Researcher: The surface this binder covers is an exposed strand and the helices beside it, on a LacI family transcriptional regulator from Actinomycetaceae.

The target sequence is MATVSPGSVPAPTRSRTCTAADIARSLGVSRAAVSYALNGRPGISDTLRHRILEEAAKNGVEAKPAAAGLSDVMLGLILADVGNPFYSELAVSSSDAARARGCEIIMYHTADEPEAFISSVKMMLSHGVAGIMTTVVSADGMEASRILRSSGVPCVQVSRRVKGFPGAFVGMNDYLAGREIVQHLLRHGYRSIGIACGPASSSSSAMRERGMREALKAAGIRSRADWMINTRLSIDGGEMLARHLLSLTELPRAVACGTDAIAMGLMDGLMREGLRVPDDVAVTGYDGLLISRSELVGLTSIIQPRGRMAALAVDLLLSSEPITQVSLTCSHRLSIGHTCGCLPAANHGKESTS

The starting 88-residue minibinder is MELIEALQVGNEVAIIFYDDGDIHVFIPESTEDALDMLISKLEELHEDGEITKEEMKEAIREFLEKLREKKVSNFSKLIRFVRRFFRR

Structure prediction before any mutation:
Amino acid sequence: MATVSPGSVPAPTRSRTCTAADIARSLGVSRAAVSYALNGRPGISDTLRHRILEEAAKNGVEAKPAAAGLSDVMLGLILADVGNPFYSELAVSSSDAARARGCEIIMYHTADEPEAFISSVKMMLSHGVAGIMTTVVSADGMEASRILRSSGVPCVQVSRRVKGFPGAFVGMNDYLAGREIVQHLLRHGYRSIGIACGPASSSSSAMRERGMREALKAAGIRSRADWMINTRLSIDGGEMLARHLLSLTELPRAVACGTDAIAMGLMDGLMREGLRVPDDVAVTGYDGLLISRSELVGLTSIIQPRGRMAALAVDLLLSSEPITQVSLTCSHRLSIGHTCGCLPAANHGKESTS
Amino acid sequence: MELIEALQVGNEVAIIFYDDGDIHVFIPESTEDALDMLISKLEELHEDGEITKEEMKEAIREFLEKLREKKVSNFSKLIRFVRRFFRR
Repeated sequence: MATVSPGSVPAPTRSRTCTAADIARSLGVSRAAVSYALNGRPGISDTLRHRILEEAAKNGVEAKPAAAGLSDVMLGLILADVGNPFYSELAVSSSDAARARGCEIIMYHTADEPEAFISSVKMMLSHGVAGIMTTVVSADGMEASRILRSSGVPCVQVSRRVKGFPGAFVGMNDYLAGREIVQHLLRHGYRSIGIACGPASSSSSAMRERGMREALKAAGIRSRADWMINTRLSIDGGEMLARHLLSLTELPRAVACGTDAIAMGLMDGLMREGLRVPDDVAVTGYDGLLISRSELVGLTSIIQPRGRMAALAVDLLLSSEPITQVSLTCSHRLSIGHTCGCLPAANHGKESTS
Repeated sequence: MELIEALQVGNEVAIIFYDDGDIHVFIPESTEDALDMLISKLEELHEDGEITKEEMKEAIREFLEKLREKKVSNFSKLIRFVRRFFRR
């Protein structure tokens, strides 16, 4: 009967490698505990895990990344505004993208307040997140910039960006999409067109509005100032827009809205007053929300590629080498419903790809 | 704006350009979408007075030439390739 005392047998240097059974014997623990430690599985104490990993390292045995360790990797998601349903859909896409890569999301929303953003960043750093995705909404984020730079935690701006803020950007071409949605209205023969976007402080809203205005300018259309409205990116903002437009002596024939939420609130407000969409006022949106594309709503809209944007953002955060000063721009699509005045046969045309 | 590179990424296309202190990468679904995105960016720059019509035409020509020259197989390789153009 041959016996070998744990701890008295060094790892062979020439003819064999240390095994999990060797580690278990050396420490006087079960093979299951060693397997859990080496494969990163929960079910043993941190003290025991540390002991096992130290012994494995002494003997040249590598520990695999844990399945639980993969699920324990946290990414932060900071949302600017929850009144716009797009951000809830972005959160789902981000969670799906993170989980596909063995990570989980912790999320917080700021309601566009700088102090809430700073506290969100600090909270996420205190939780040891591996990276942060954010929809930063203001240029006064200099304090948050300093905190992020000093932390070394990678950051990606998604959908909205502020120049000079640390981290990469992932989004879409809002200028092109804004032009395309107004060009679509122009192809219907509408010449009296309103534009309703969010605040200019949002880079995505500003670029959408620039594209929309450029389409009008290129068509030789002078827009009325009282048809160019900034409002909240919400259904309530769309209802306020409807009240404003109805107070005017002349309604626009069509309105290009900067979000689906604005479009839905506008349509609701117009319809409560007996107007028909599109017959009296055509309406388009921007986001391509799931509910907007239902037959009940049928909103002609720009589909933002949130799934791909989230996947790219997560991939950037998990990259082994840091990336800054990079902007990634994804394709969008024009989704044709009936609120613009298109007939069902025309819905198969791809306006954004021609 | 300065076009740095255009290349295939698997079945997709990427356009890499330098603009206003940043590296921009368009990742469209097709060559046609890539051209549309490039043209829209060039029109934006022309509107702002930063380039001429002739500079736009040259950028488009350069894009088409570069696209024929380079491929990478996936996104990770694209990102490693893009790192070559970071300014430090």

How do they meet?

Modeller: Every structure and binding effect here is predicted, not measured. The binder's third strand pairs with the target strand around Ser327, with its first and third helices on either side. Residues numbered up to 88 here are the binder's; higher numbers are the target's.

Researcher: Would you expect E12Y with H24N to help the binder engage the target?

Modeller: Yes, it should help, and this becomes the running best. The contacts don't explain why: both strand positions lose something. Tyr12 only grazes target Arg308, where glutamate made a salt bridge, and Asn24 only grazes Ser327, where histidine packed.

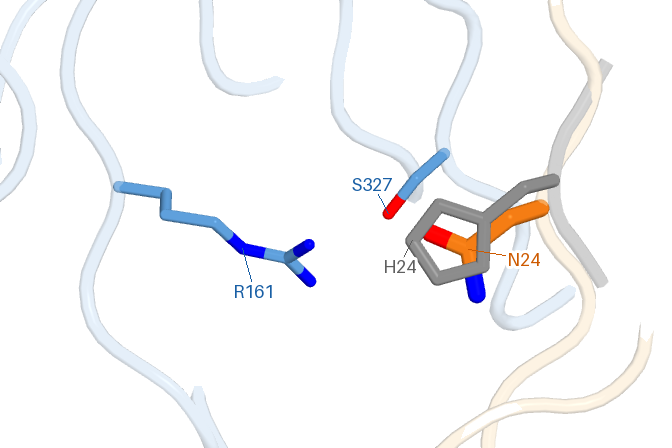
H24N near target Arg161 and Ser327, with the old side chain gray, the new one orange and target residues blue. The close-ups each come from a single predicted structure, whose polar contacts are dashed; the text follows the consensus of the predictions, so the two can differ.

Researcher: Would S40A with E44Y compromise the binder's hold?

Modeller: Unlikely; the predicted hold stays about the same, so neither swap is kept. In the first helix, Ala40 still packs against target Leu176 but lacks the hydroxyl that bonded to Asn173. Tyr44 trades a salt bridge with Arg210 for packing and a hydrogen bond.

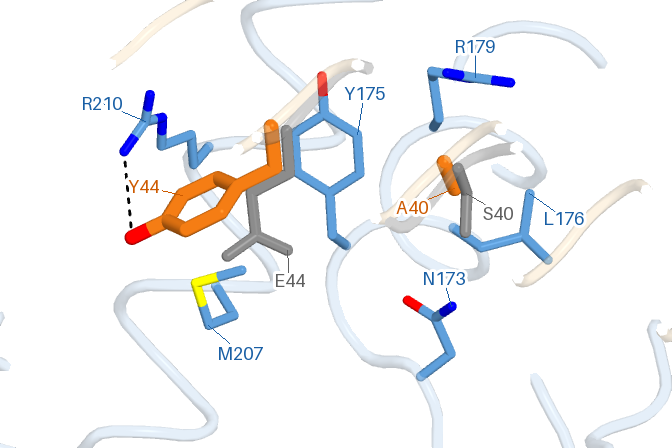
E44Y and S40A near target Asn173, Tyr175, Leu176 and Arg210.

Researcher: Relative to the running best, is the design with E29Q and E47K tighter or looser?

Modeller: Looser, by prediction, and it has no reliable placement. Loop residue Glu29 had a backbone hydrogen bond to target Ser331, while helical Glu47 bonded to Tyr175 and paired with Arg210. Lysine may repel that arginine, despite acidic Glu214 nearby.

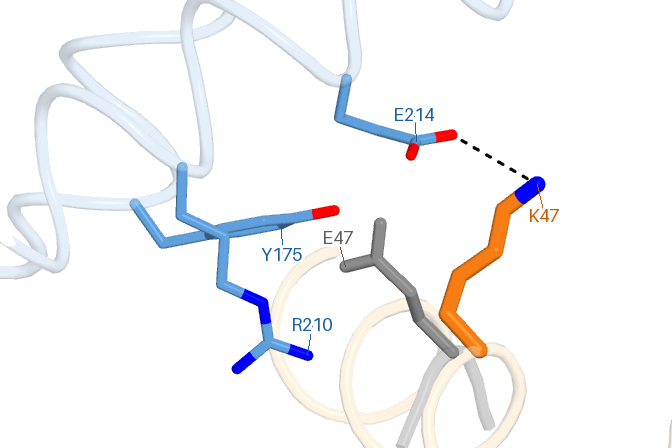
E47K near target Tyr175, Arg210 and Glu214.

Researcher: If we swap in E29L and F75L, does the binder hold on any differently?

Modeller: Yes, it is predicted to lose hold badly, with no trustworthy pose. Phe75, in the third helix, lay against target Leu312, Asp315, Leu316 and Leu328. Leucine may underfill that largely hydrophobic patch, though the loop swap could also contribute.

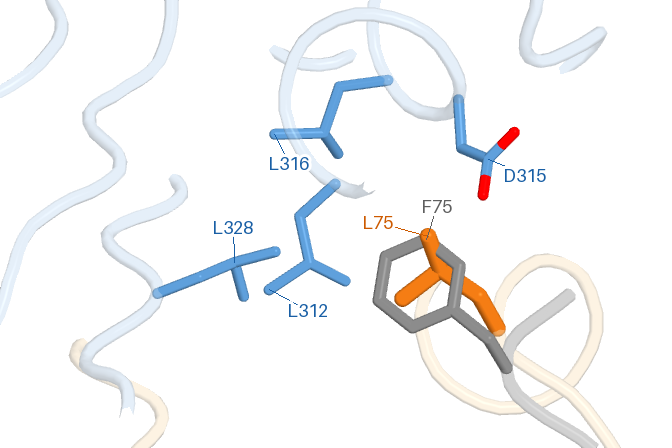
F75L near target Leu312, Asp315, Leu316 and Leu328.

Researcher: Can you tell me whether I23M with I79V damages the interface?

Modeller: Yes, predicted binding suffers greatly, and the binder's position becomes uncertain. Ile23 paired with target Ser327 through its backbone, and Ile79, in the third helix, packed against Leu316. Methionine may support the strand less well, and valine has less reach.

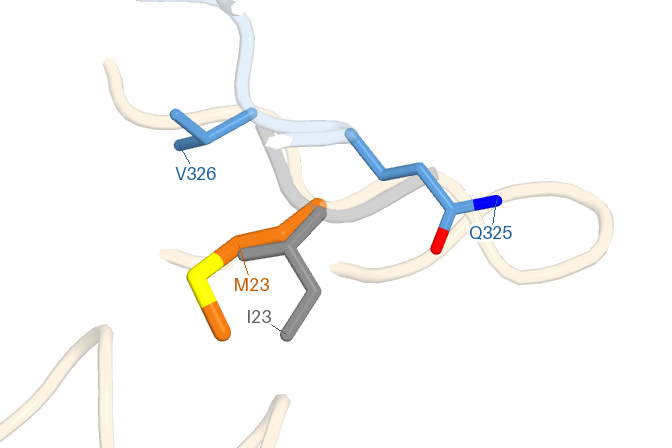
I23M near target Gln325 and Val326.

Researcher: Does I23T with S40E favour binding or disfavour it?

Modeller: The prediction disfavours it and offers no dependable pose. Threonine puts a polar group on the pairing strand, while glutamate may be too large where Ser40 met target Asn173 and Leu176. Either could be responsible.

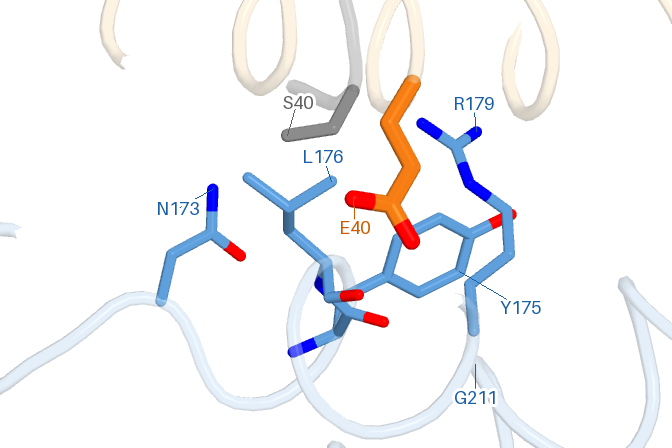
S40E laid onto the earlier design's pose, near target Asn173, Tyr175, Leu176 and Arg179.

Researcher: Would you expect S40A with F75T to help engagement?

Modeller: No, it should hinder it. Ala40 again loses the bond to target Asn173, and small, polar Thr75 leaves the leucine patch. The Glu44–Arg210 bridge and Ile79–Leu316 packing also go. Since S40A appeared in a neutral design, I suspect the missing ring.

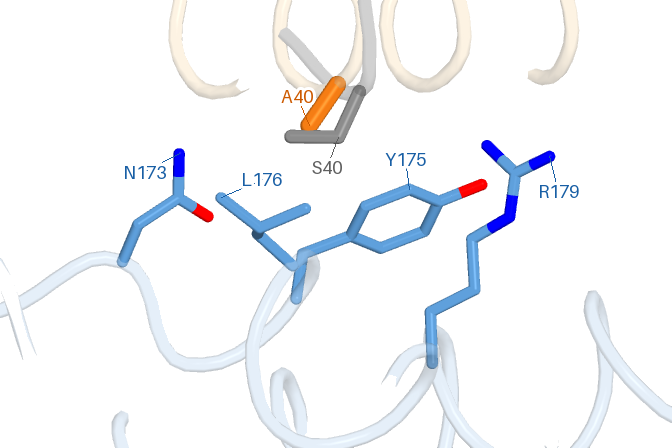
S40A near target Asn173, Tyr175, Leu176 and Arg179.

Researcher: Would D36K with E43D compromise the hold?

Modeller: Unlikely; the computed hold is about the same, and the running best stands. Both sit in the first helix. Lys36 brushes target Leu176, as aspartate did, plus Glu180 and Thr353. The shorter Asp43 still forms the salt bridge with Arg179.

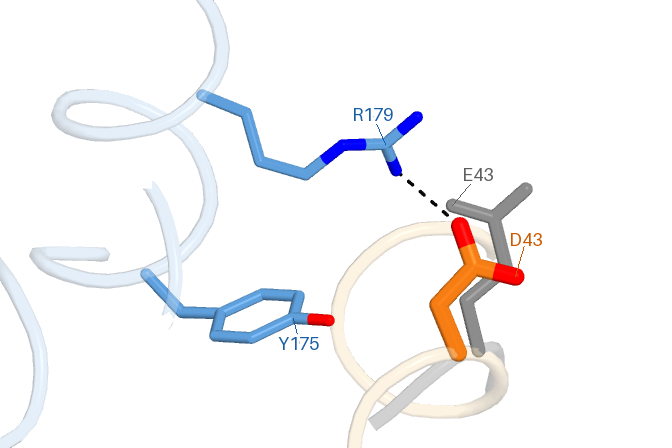
E43D near target Tyr175 and Arg179.

Researcher: Is the design with P28A and E44Y tighter or looser than the running best?

Modeller: Far tighter in the prediction, so both swaps carry forward. Tyr44 packs and hydrogen-bonds with target Arg210, replacing glutamate's bridge and its contacts with Tyr175 and Met207. Ala28, like proline, hardly reaches Ser331. Elsewhere Tyr12, Glu29 and Phe75 settle against Arg308, while Phe75 leaves Leu316 and Leu328, and Asp22 loses Arg161.

E44Y was neutral alongside S40A, so removing proline may let the strand sit better, but neither swap is isolated.

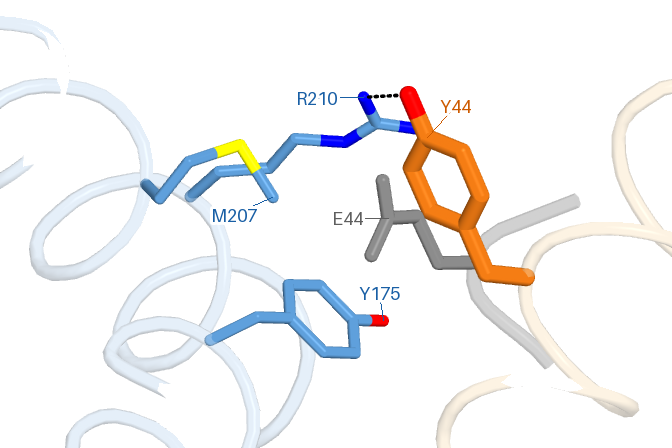
E44Y near target Tyr175, Met207 and Arg210.

Researcher: If we swap in A6N and D22E, does the hold change?

Modeller: Yes, it is expected to hold on better, making this the running best. Position 6, in the first strand, has no lasting target contact either way. Asp22 only skimmed target Gln325; the longer Glu22 packs against it and bridges to Arg161, plausibly explaining the gain. The Ile23–Gln325 backbone bond, Ser40–Asn173 bond and Glu47–Arg210 bridge also return.

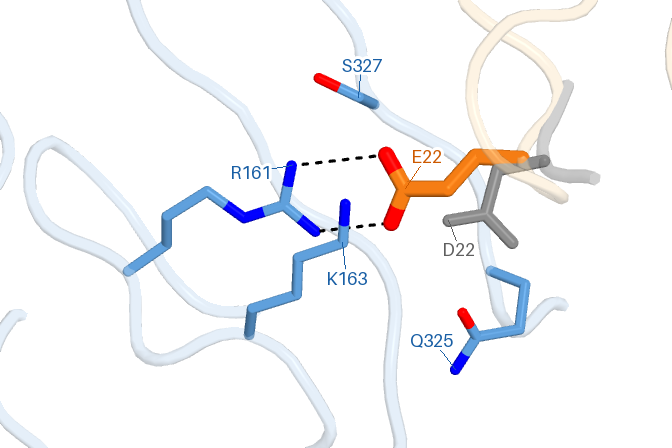
D22E near target Arg161, Lys163, Gln325 and Ser327.

Researcher: Does N24H with F26L damage the interface?

Modeller: Yes, binding likely suffers. On the pairing strand, His24 restores packing against target Ser327, and Leu26 meets Thr329 as phenylalanine did. Yet the Ser40–Asn173 bond and Glu47–Arg210 bridge disappear, perhaps because the first helix shifts.

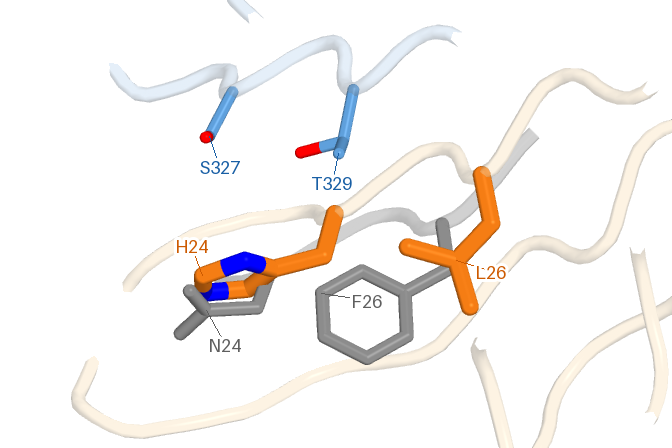
F26L and N24H near target Ser327 and Thr329.

Researcher: Does N24H with E29Q favour binding or disfavour it?

Modeller: It disfavours modelled binding. His24 again packs against target Ser327. Gln29 keeps the backbone bond to Ser331 and the packing against Arg308, but without a charge it loses Glu29's salt bridge to that arginine. That may matter, although histidine is common to both of these weaker designs.

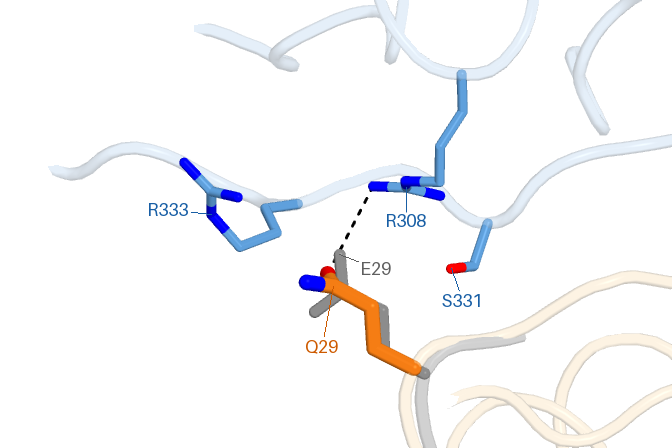
E29Q near target Arg308, Ser331 and Arg333.

Researcher: Would you expect S40A with F86Q to help engagement?

Modeller: No, it should hinder it severely. Ala40 gives up target Asn173, and polar Gln86, in the binder's tail, abandons Ile323 and Val326. The Glu29–Ser331 bond and Phe75–Ala311 packing go too. Losing the hydrophobic ring is the likelier cause.

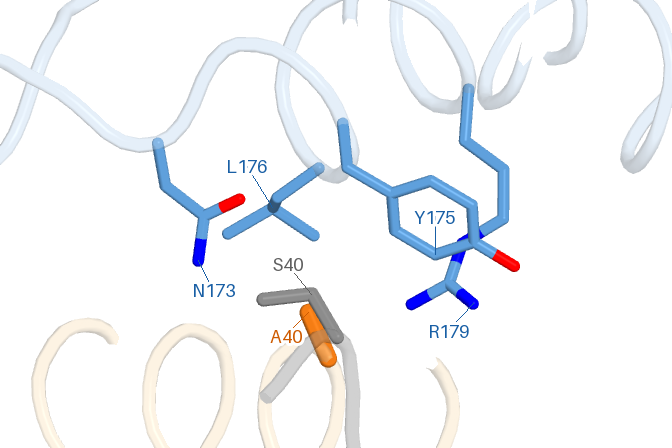
S40A, with the old binder laid onto the new pose, near target Asn173, Tyr175, Leu176 and Arg179.

Researcher: Would I23Q with A28Y compromise the hold?

Modeller: Yes, likely by a lot, and no credible pose emerges. Ile23 had backbone bonds to target Gln325 and Ser327, and Ala28 sat just by Ser331. A polar side chain at one end of the strand or a bulky one at the other could upset pairing.

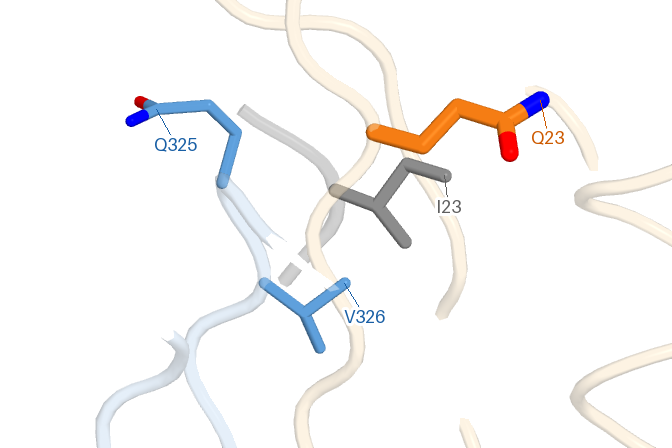
I23Q laid onto the earlier design's pose, near target Gln325 and Val326.

Researcher: Is the design with I23V and F75T tighter or looser than the running best?

Modeller: Far looser, as modelled. Val23 preserves both backbone bonds, but Thr75 loses the ring's contacts with target Arg308, Ala311 and Leu312. Ile79 comes off Asp315 and Leu316, and Glu29 off Ser331. This again suggests that position 75 anchors the third helix.

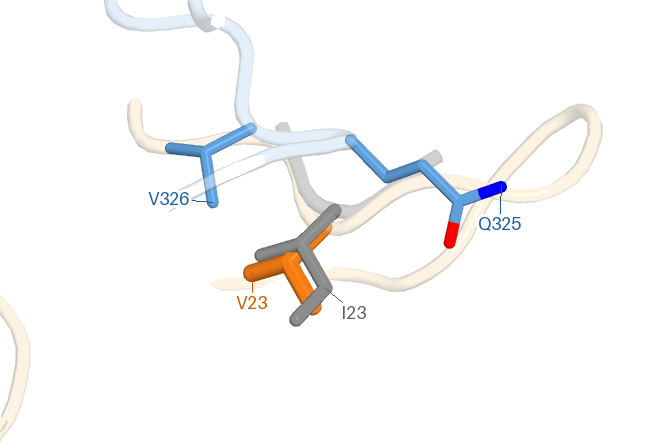
I23V near target Gln325 and Val326.

Researcher: If we swap in A28M and V82L, does the binder hold on differently?

Modeller: Yes, its predicted hold is much weaker. Met28 now presses against target Ser331, and Leu82, in the third helix, grazes Leu328 as well as Val326. Glu29 loses its Ser331 bond, Met37 moves from Thr329 to Asn173 and Leu176, and Arg83 gains a bond to Ser320. The extra bulk may displace the binder.

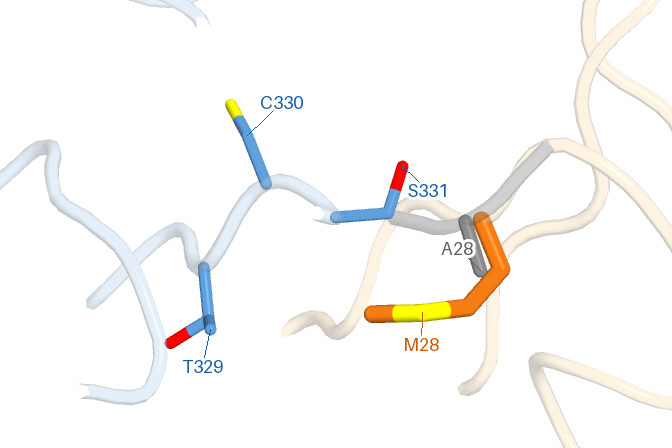
A28M near target Thr329, Cys330 and Ser331.

Researcher: Which design is best overall?

Modeller: The one carrying A6N, E12Y, D22E, H24N, P28A and E44Y, predicted to bind far better than the start, with a confidently modelled interface.

Its sequence is MELIENLQVGNYVAIIFYDDGEINVFIAESTEDALDMLISKLEYLHEDGEITKEEMKEAIREFLEKLREKKVSNFSKLIRFVRRFFRR

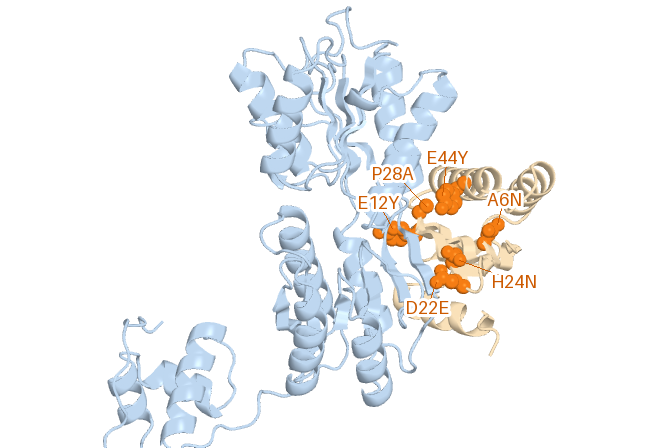
The whole final complex, with the target pale blue, the binder pale orange and side chains that differ from the start as orange spheres.

Researcher: What does this target want from a binder?

Modeller: Because the swaps came in pairs, individual preferences are inferences. The predictions favour backbone pairing from binder Ile23, Val25 and Ile27 to the target strand between Gln325 and Ser331, with small alanine at 28. They favour large hydrophobic side chains alongside: Phe75 against Leu312, Ile79 against Leu316, and Phe86 against Ile323 and Val326.

Acids suit the target's basic residues: Asp20 for Lys163, Glu22 for Arg161, Glu29 for Arg308, either acid at 43 for Arg179, and Glu47 and Asp48 for Arg210. Tyr12 and Tyr44 add packing against Arg308 and Arg210.

The predictions argue against shrinking the rings at 75 and 86, adding bulk at 28, putting lysine at 47 or restoring histidine at 24. Every design that replaces Ile23 or Glu29 is also predicted to bind worse.